The target was the C-terminal specificity domain-containing protein of the bacterial Type ISP restriction-modification enzyme LlaBIII. Its binding site was largely helical, with many aliphatic and aromatic side chains and several charged ones.

Target sequence: MKIDFPRIPFTSDYSLFKKISELGQKLSDFHLSYENIINKPISKYPVISKNDTIEKVYYDDVQQRVYINKEKYFTNVTPELWNYHIGGYQILKKYLDWRKGRIMDFDKYYCQMITAIAKTIELQNKIDEIYNKIEENVIEF

Starting binder, a 64-residue minibinder: SMKRTIQYLRDGALAFLLYRIARIMKKEGNEEGSAAARRYADALANKKKPDISIQEVMDLVFEQ

Predicted structure:
């Protein structure tokens, strides 16, 4: 055993190391099981109507729906998903805004993107928890 | 180094999403946006500094 007395207790460092290792494994598992993740969409495009045109994008935070017109929407879009940004882009909103005037025939791709963002948020939240503990020096004695 | 490891994990999570975006862009015929997103994701996955900004990537993704 080492004689050196580290400032950070071994048990706290080891516990954090294990959590980081578990997150790395989970990220690897996401990459390896990518098709399984994508094939279980968390959002649906349920309404059947003649109007599939993307007219006005509206987010209903009470029902957690993203409307593309007055009739049709995607379900289970939480505020956390809706507000997810990469750089300066609100991904879920910008994707639809850029396609205004088009017929929504890519609903499967949009649901896949929603699912991918949800999994990314799950990982980032766990990573942020560990980072916050480091900043708070919770692992130091 | 623990902070560096945390940053690699955050970058890895973003790379996962960018690879999915790249695949979607390819299926929609936006080859330029697809290639840009994959290029950025590859840099992150290899623990390298990307040679374009995330803003430039997302401009290409959405400007097709």
């Amino acid at each position: 055993m080492k004689i050196d007395f580290p400032r950070i207790p071994f048990t706290s460092d080891y516990s954090l190391f294990k959590k980081i290792s578990e997150l790395g494994q989970k990220l690897s598992d996401f990459h390896l099981s990518y098709e399984n993740i994508i094939n279980k969409p968390i959002s649906k495009y349920p309404v059947i109507s003649k109007n599939d045109t993307i007219e006005k994008v509206y987010y209903d935070d009470v029902q957690q729906r993203v409307y593309i017109n007055k009739e049709k929407y995607f379900t289970n879009v939480t505020p956390e998903l809706w507000n997810y940004h990469i750089g300066g882009y609100q991904i879920l909103k910008k994707y639809l805004d850029w396609r205004k005037g088009r017929i929504m025939d890519f609903d499967k791709y949009y649901c896949q993107m929603i699912t991918a963002i949800a999994k990314t948020i799950e990982l980032q939240n766990k990573i942020d928890e560990i980072y916050n503990k480091i900043e708070e020096n919770v692992i130091e004695f | 180094s623990m902070k560096r490891t945390i940053q690699y994990l955050r970058d890895g999570a973003l790379a996962f999403l960018l690879y999915r975006i790249a695949r979607i862009m390819k299926k929609e015929g936006n080859e330029e946006g697809s290639a840009a997103a994959r290029r950025y994701a590859d840099a992150l996955a290899n623990k390298k500094k990307p040679d374009i900004s995330i803003q430039e990537v997302m401009d290409l993704v959405f400007e097709q």

The binder met this site through its first and third helices and its C-terminal tail. All structures and changes in binding described here were computed, not measured. Each trial altered the working design, the best binder so far, and substitutions were carried forward only where stated.

## Trial 1: Position 3

Lys3, in the first helix, formed a salt bridge with target Glu135. Under the substitution Lys3 to Gln, predicted affinity hardly moved. Glutamine lost the bridge and only grazed target Tyr131, suggesting that the charge pair contributed little.

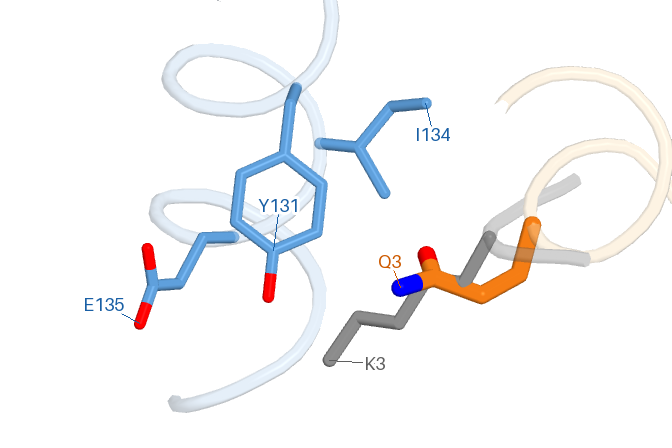
Lys3 to Gln near target Tyr131, Ile134 and Glu135, with the old side chain gray, the new one orange and target residues blue. These views use one predicted model apiece and draw its polar contacts as dashes; only those that persist from model to model count as bonds in the text.

## Trial 2: Position 64

Gln64, at the end of the tail, lightly brushed target Trp98. Changing Gln64 to Phe increased predicted affinity, and this variant became the working design. Phe64 made a backbone hydrogen bond to target Arg102. Since that bond did not involve the ring, phenylalanine may have helped by repositioning the tail.

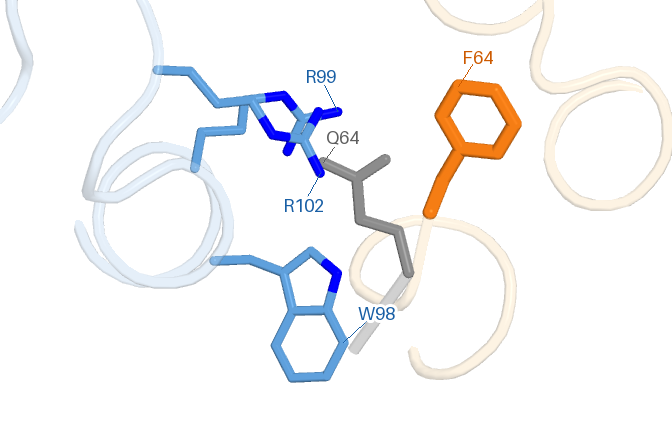
Gln64 to Phe near target Trp98, Arg99 and Arg102.

## Trial 3: Position 23

Arg23, in the first helix, now made only glancing contact with target Glu35. For the Arg23 to Tyr variant, predicted affinity rose, and the substitution was kept. Tyrosine packed against target Tyr109, while binder Ile6, Leu9 and Glu28 gained contacts. A broad ring probably suited this surface better than a loosely paired charge.

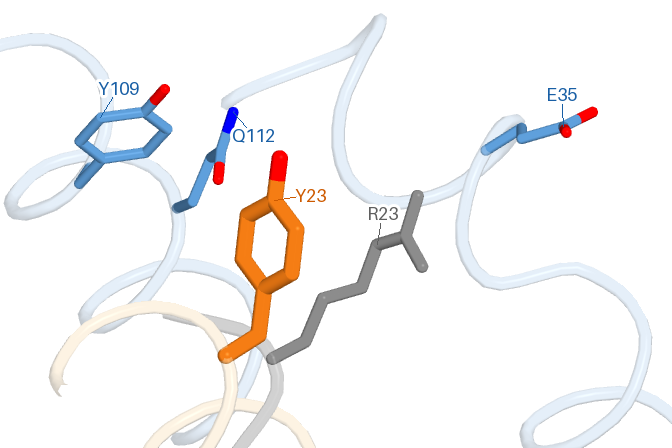
Arg23 to Tyr near target Glu35, Tyr109 and Gln112.

## Trial 4: Positions 9, 17 and 62

This trial combined Leu9 to Glu, Leu17 to Glu and Phe62 to Leu. In the first helix, Leu9 touched target Leu23 and Ile127, and Leu17 lay against target Tyr84, Ile86, Ala116, Ile117 and Thr120. In the third, Phe62 met target Tyr89, Ile91, Lys94, Tyr95 and Trp98.

Modelled binding was far worse. Glu9 lost target Leu23, Glu17 lost target Tyr84 and Ile86 while hydrogen bonding to Thr120, and Leu62 lost target Ile91 and Trp98. Burying carboxylates and removing the ring could each have been costly.

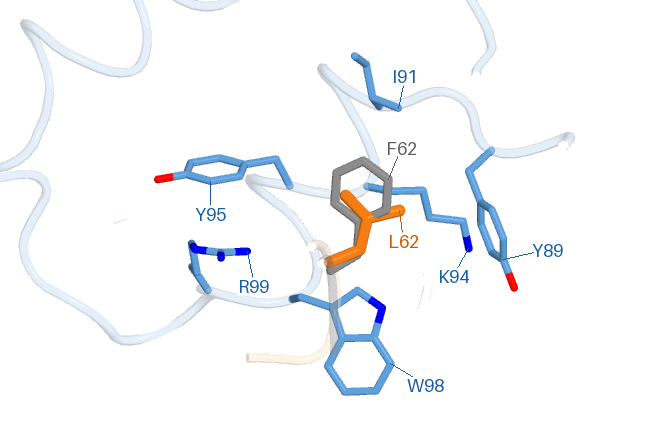
Phe62 to Leu near target Tyr89, Ile91, Lys94, Tyr95 and Trp98.

## Trial 5: Position 10

Arg10 formed a salt bridge with target Asp128. The binder carrying Arg10 to Leu roughly matched the working design in predicted binding. Leucine packed against target Ile127 instead, perhaps offsetting the lost bridge.

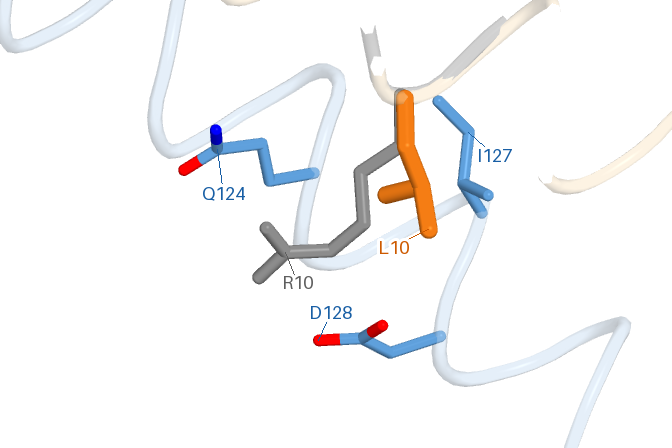
Arg10 to Leu near target Gln124, Ile127 and Asp128.

## Trial 6: Position 18

Leu18 just reached target Ile86. Predicted binding after changing Leu18 to Met was about the same. Methionine made equally faint contact, consistent with a peripheral position.

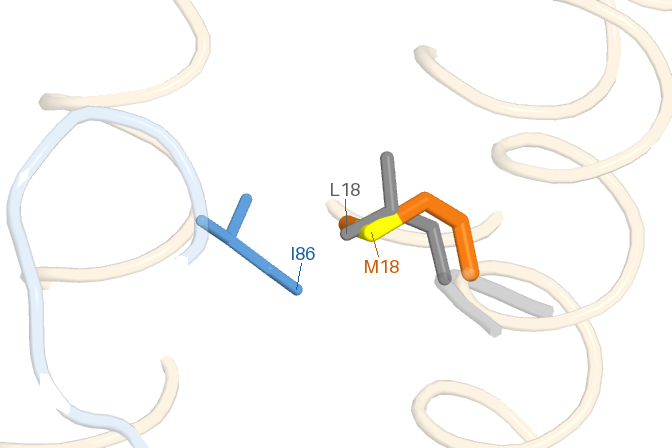
Leu18 to Met near target Ile86.

## Trial 7: Position 64

Phe64 hydrogen bonded to target Arg102 through its backbone. With the substitution Phe64 to Pro, computed affinity barely shifted. Proline lost that bond but packed on target Trp98, and the first helix gained backbone hydrogen bonds to target Tyr34 and Thr120. Neither the aromatic ring nor its backbone bond therefore seemed essential.

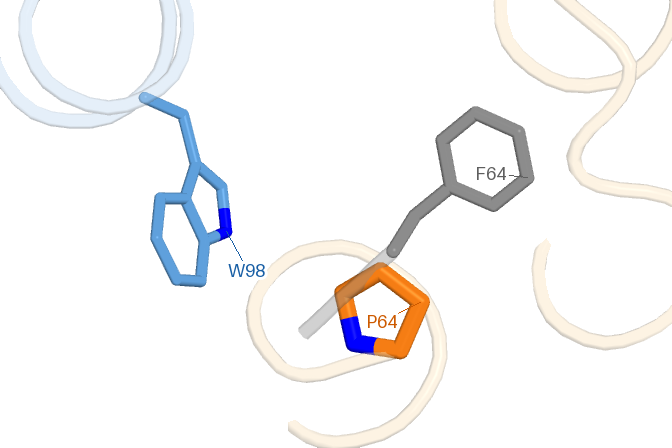
Phe64 to Pro near target Trp98, with the old binder laid onto the new pose.

## Trial 8: Positions 16, 24 and 27

The substitutions were Phe16 to Tyr, Ile24 to Leu and Lys27 to Ile, all in the first helix. Phe16 sat among target Phe30, His31, Tyr34, Ile37 and Ala116. Ile24 touched target Tyr109 and Met113, and Lys27 also rested on that tyrosine.

Together, the changes sharply decreased predicted affinity. Tyr16 lost target Ile37 and Ala116, whereas Leu24 and Ile27 kept their partners. The added hydroxyl may have fitted poorly, although its effect was not isolated.

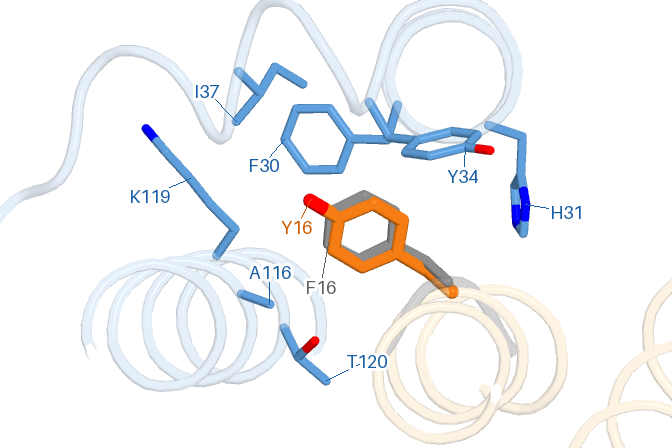
Phe16 to Tyr near target Phe30, His31, Tyr34, Ile37 and Ala116.

## Trial 9: Position 24

Ile24 packed against target Tyr109 and Met113. For the Ile24 to Gln variant, predicted affinity fell steeply. Glutamine hydrogen bonded to target Tyr95 but lost Met113, and binder Tyr23 and Lys27 lost contact with target Tyr109. The new bond apparently could not repay the disrupted nonpolar packing.

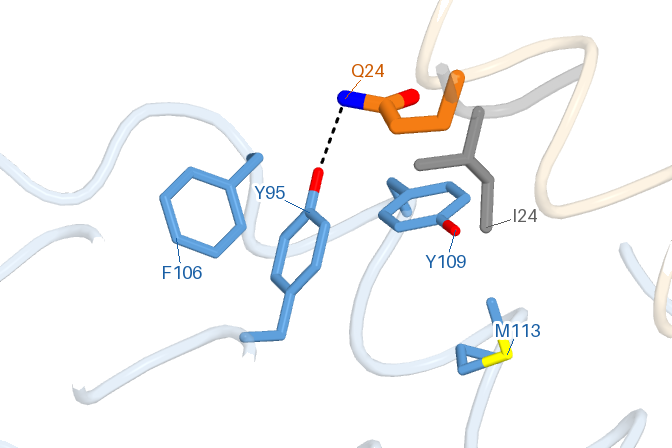
Ile24 to Gln near target Tyr95, Phe106, Tyr109 and Met113.

## Trial 10: Position 19

Tyr19 rested against target His31. When Tyr19 to Arg was compared with the working design, modelled binding was roughly equivalent. Arginine scarcely reached the histidine, so that packing probably mattered little.

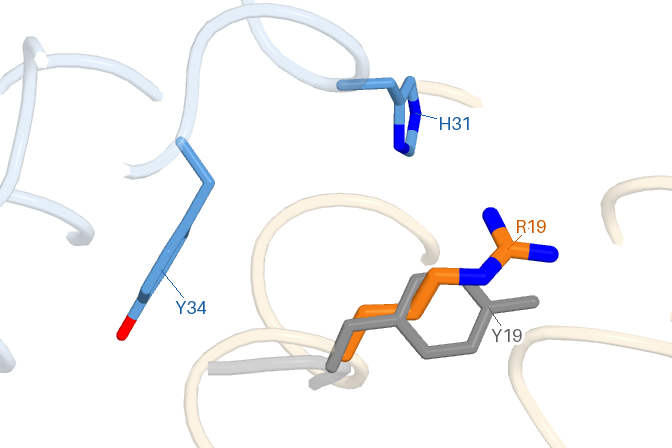
Tyr19 to Arg near target His31 and Tyr34.

## Trial 11: Positions 2, 28 and 63

This trial joined Met2 to Asn, Glu28 to Tyr and Glu63 to Trp. Met2 touched target Ile20 and Ile134, and Glu63, in the tail, touched target Trp98. Glu28, in the first helix, packed on target Tyr95 and Phe106, hydrogen bonded to that tyrosine and formed a salt bridge with target Arg99.

The variant was predicted to underperform the working design by a wide margin. Asn2 only skimmed target Ile134, while Trp63 stayed against target Trp98. Tyr28 packed on target Phe106 and Tyr109 but made neither polar interaction. Those losses were plausible causes, though inseparable here.

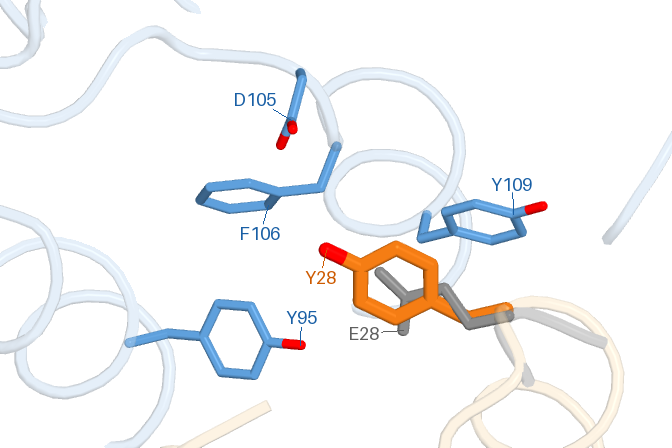
Glu28 to Tyr near target Tyr95, Phe106 and Tyr109, with the old binder laid onto the new pose.

## Trial 12: Position 9

Leu9 lay against target Leu23 and Ile127. Predicted binding after changing Leu9 to Arg was weaker. Arginine retained only the isoleucine contact. Like the earlier glutamate, it brought charge to an aliphatic patch that seemed to prefer a hydrocarbon side chain.

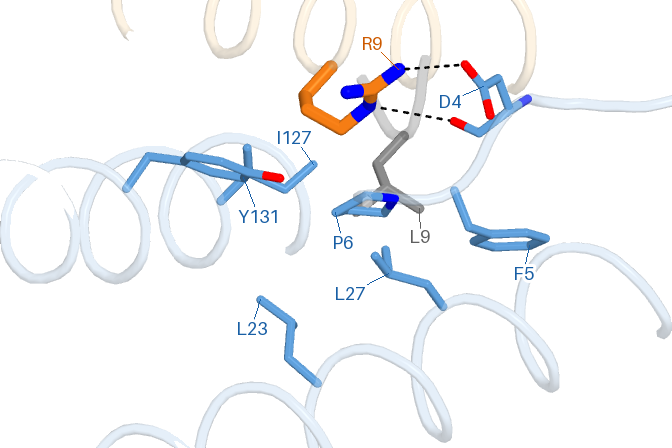
Leu9 to Arg near target Leu23, Leu27, Ile127 and Tyr131.

## Trial 13: Positions 17, 19 and 24

The substitutions were Leu17 to Ile, Tyr19 to Trp and Ile24 to Pro. Leu17 spanned the target patch from Tyr84 to Thr120, Tyr19 met target His31, and Ile24 met target Tyr109 and Met113.

Under these changes, computed affinity moved far downward. Ile17 lost target Tyr84, Trp19 found no stable partner, and Pro24 traded both contacts for target Tyr95. Proline lacks a backbone amide hydrogen and may have distorted the helix, but the other changes could also have contributed.

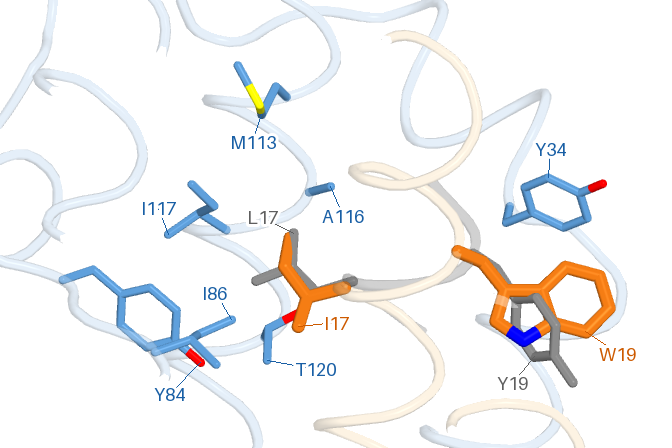
Leu17 to Ile and Tyr19 to Trp near target Tyr34, Tyr84, Ile86, Ala116, Ile117 and Thr120.

## Trial 14: Positions 1, 13 and 20

This trial combined Ser1 to Asp, Ala13 to Val and Arg20 to Val. Ser1 had no lasting target contact. In the first helix, Ala13 touched target Leu123, and Arg20 touched target Ala116.

The changes increased predicted affinity, and all three were carried forward. Asp1 remained unengaged, but Val13 added target Leu27, Thr120 and Gln124, and Val20 added target Ile38. Binder Tyr23 also shifted from target Tyr109 to Ile38. The valines probably filled the interface more fully, although neither was tested alone.

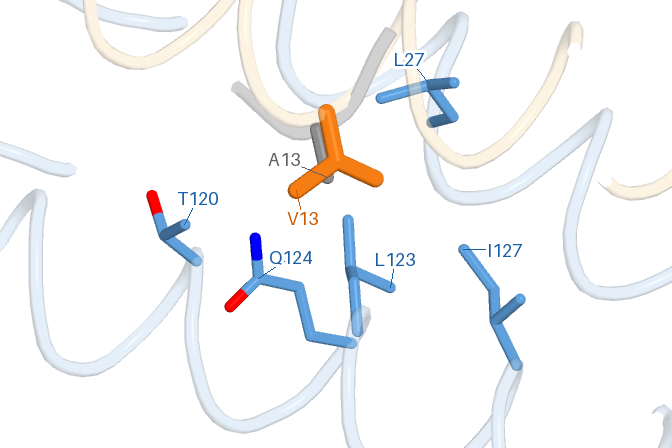
Ala13 to Val near target Leu27, Thr120, Leu123, Gln124 and Ile127.

## Trial 15: Position 24

Ile24 now contacted target Tyr109, Gln112 and Met113. For the Ile24 to Lys variant, predicted affinity fell. Lysine hydrogen bonded to target Tyr95 and kept Tyr109 and Met113, but lost Gln112. Its long chain preserved some packing, yet, as with glutamine, a polar tip seemed a poor exchange for isoleucine's branched shape.

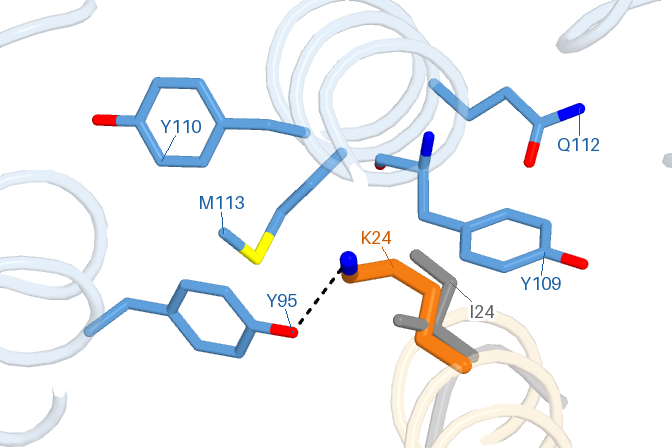
Ile24 to Lys near target Tyr95, Tyr109, Gln112 and Met113.

## Trial 16: Position 6

Ile6 touched target Ile20, Ile127, Ile130, Tyr131 and Ile134. The Ile6 to Val variant was judged about equal to the working design in modelled binding. Valine kept only the tyrosine, while binder Lys3 gained target Ile134. The contacts did not readily explain this tolerance.

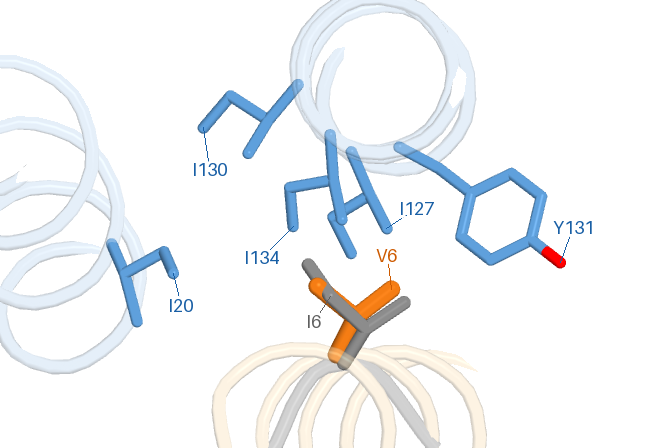
Ile6 to Val near target Ile20, Ile127, Ile130, Tyr131 and Ile134.

## Trial 17: Positions 15, 17 and 54

The substitutions were Ala15 to Arg, Leu17 to Tyr and Ile54 to Thr. Ala15 grazed target His31, Leu17 occupied its usual patch, and Ile54, in the third helix, packed on target Ile86.

This binder underperformed the working design in predicted binding. Arg15 packed on target His31, but Tyr17 retained only target Ile86, and Thr54 merely brushed target Ile86 and Gly87. Tyrosine may have been too bulky, or threonine too small and polar.

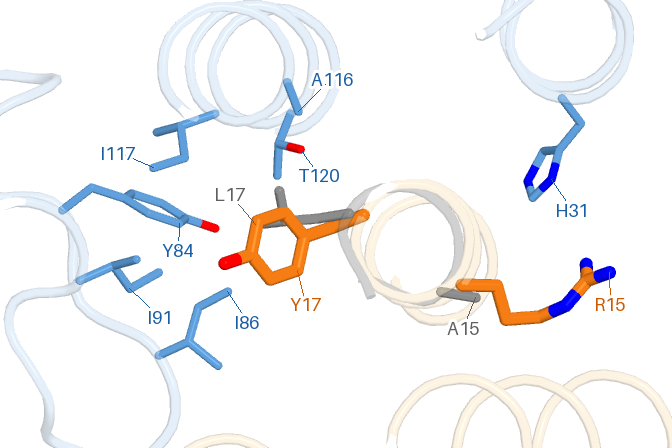
Leu17 to Tyr and Ala15 to Arg near target His31, Tyr84, Ile86, Ala116, Ile117 and Thr120.

## Trial 18: Position 2

Met2, at the start of the first helix, touched target Ile20 and Ile134. Predicted binding after changing Met2 to Leu was essentially unchanged. Leucine kept only the latter contact, which apparently sufficed.

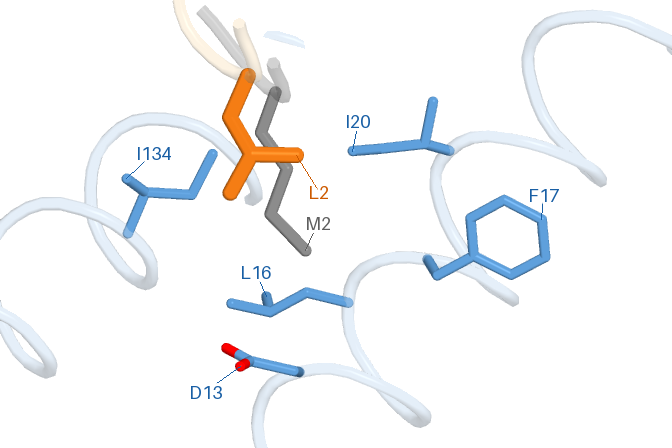
Met2 to Leu near target Leu16, Ile20 and Ile134.

## What the predictions favored

The best design came from trial 14 and carried Ser1 to Asp, Ala13 to Val, Arg20 to Val, Arg23 to Tyr and Gln64 to Phe. It had a confidently modelled interface and was predicted to bind far better than the starting binder.

Final sequence: DMKRTIQYLRDGVLAFLLYVIAYIMKKEGNEEGSAAARRYADALANKKKPDISIQEVMDLVFEF

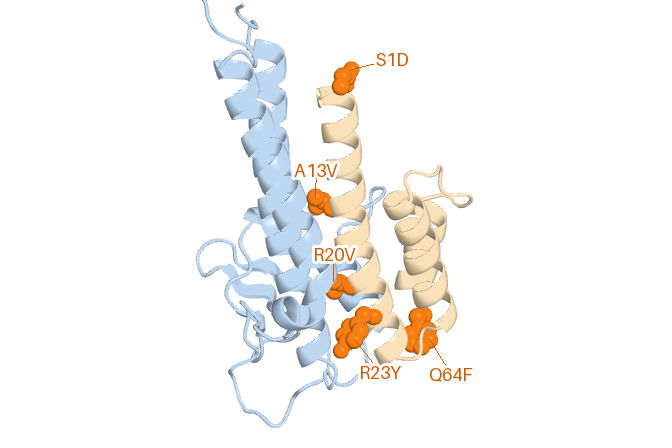
The final complex, with the target pale blue, the binder pale orange and side chains that differ from the start as orange spheres.

The predictions favored a nonpolar face along the binder's first helix. Single substitutions supported leucine at 9 against target Leu23 and Ile127, isoleucine at 24 against target Tyr109 and Met113, and tyrosine at 23. In the tail, phenylalanine or proline served at 64.

Combined substitutions gave less certain support for valines at 13 and 20, Phe16 near target Phe30, and Leu17 and Ile54 against target Ile86. The same held for Phe62 among the target's aromatic residues and Glu28 paired with target Tyr95 and Arg99. Binder positions 2, 3, 6, 10, 18 and 19 each tolerated a change.

The predictions argued against charge at 9, polar groups or helix-breaking proline at 24, and departures from leucine at 17. Above all, they favored preserving close nonpolar packing over trading it for a new hydrogen bond.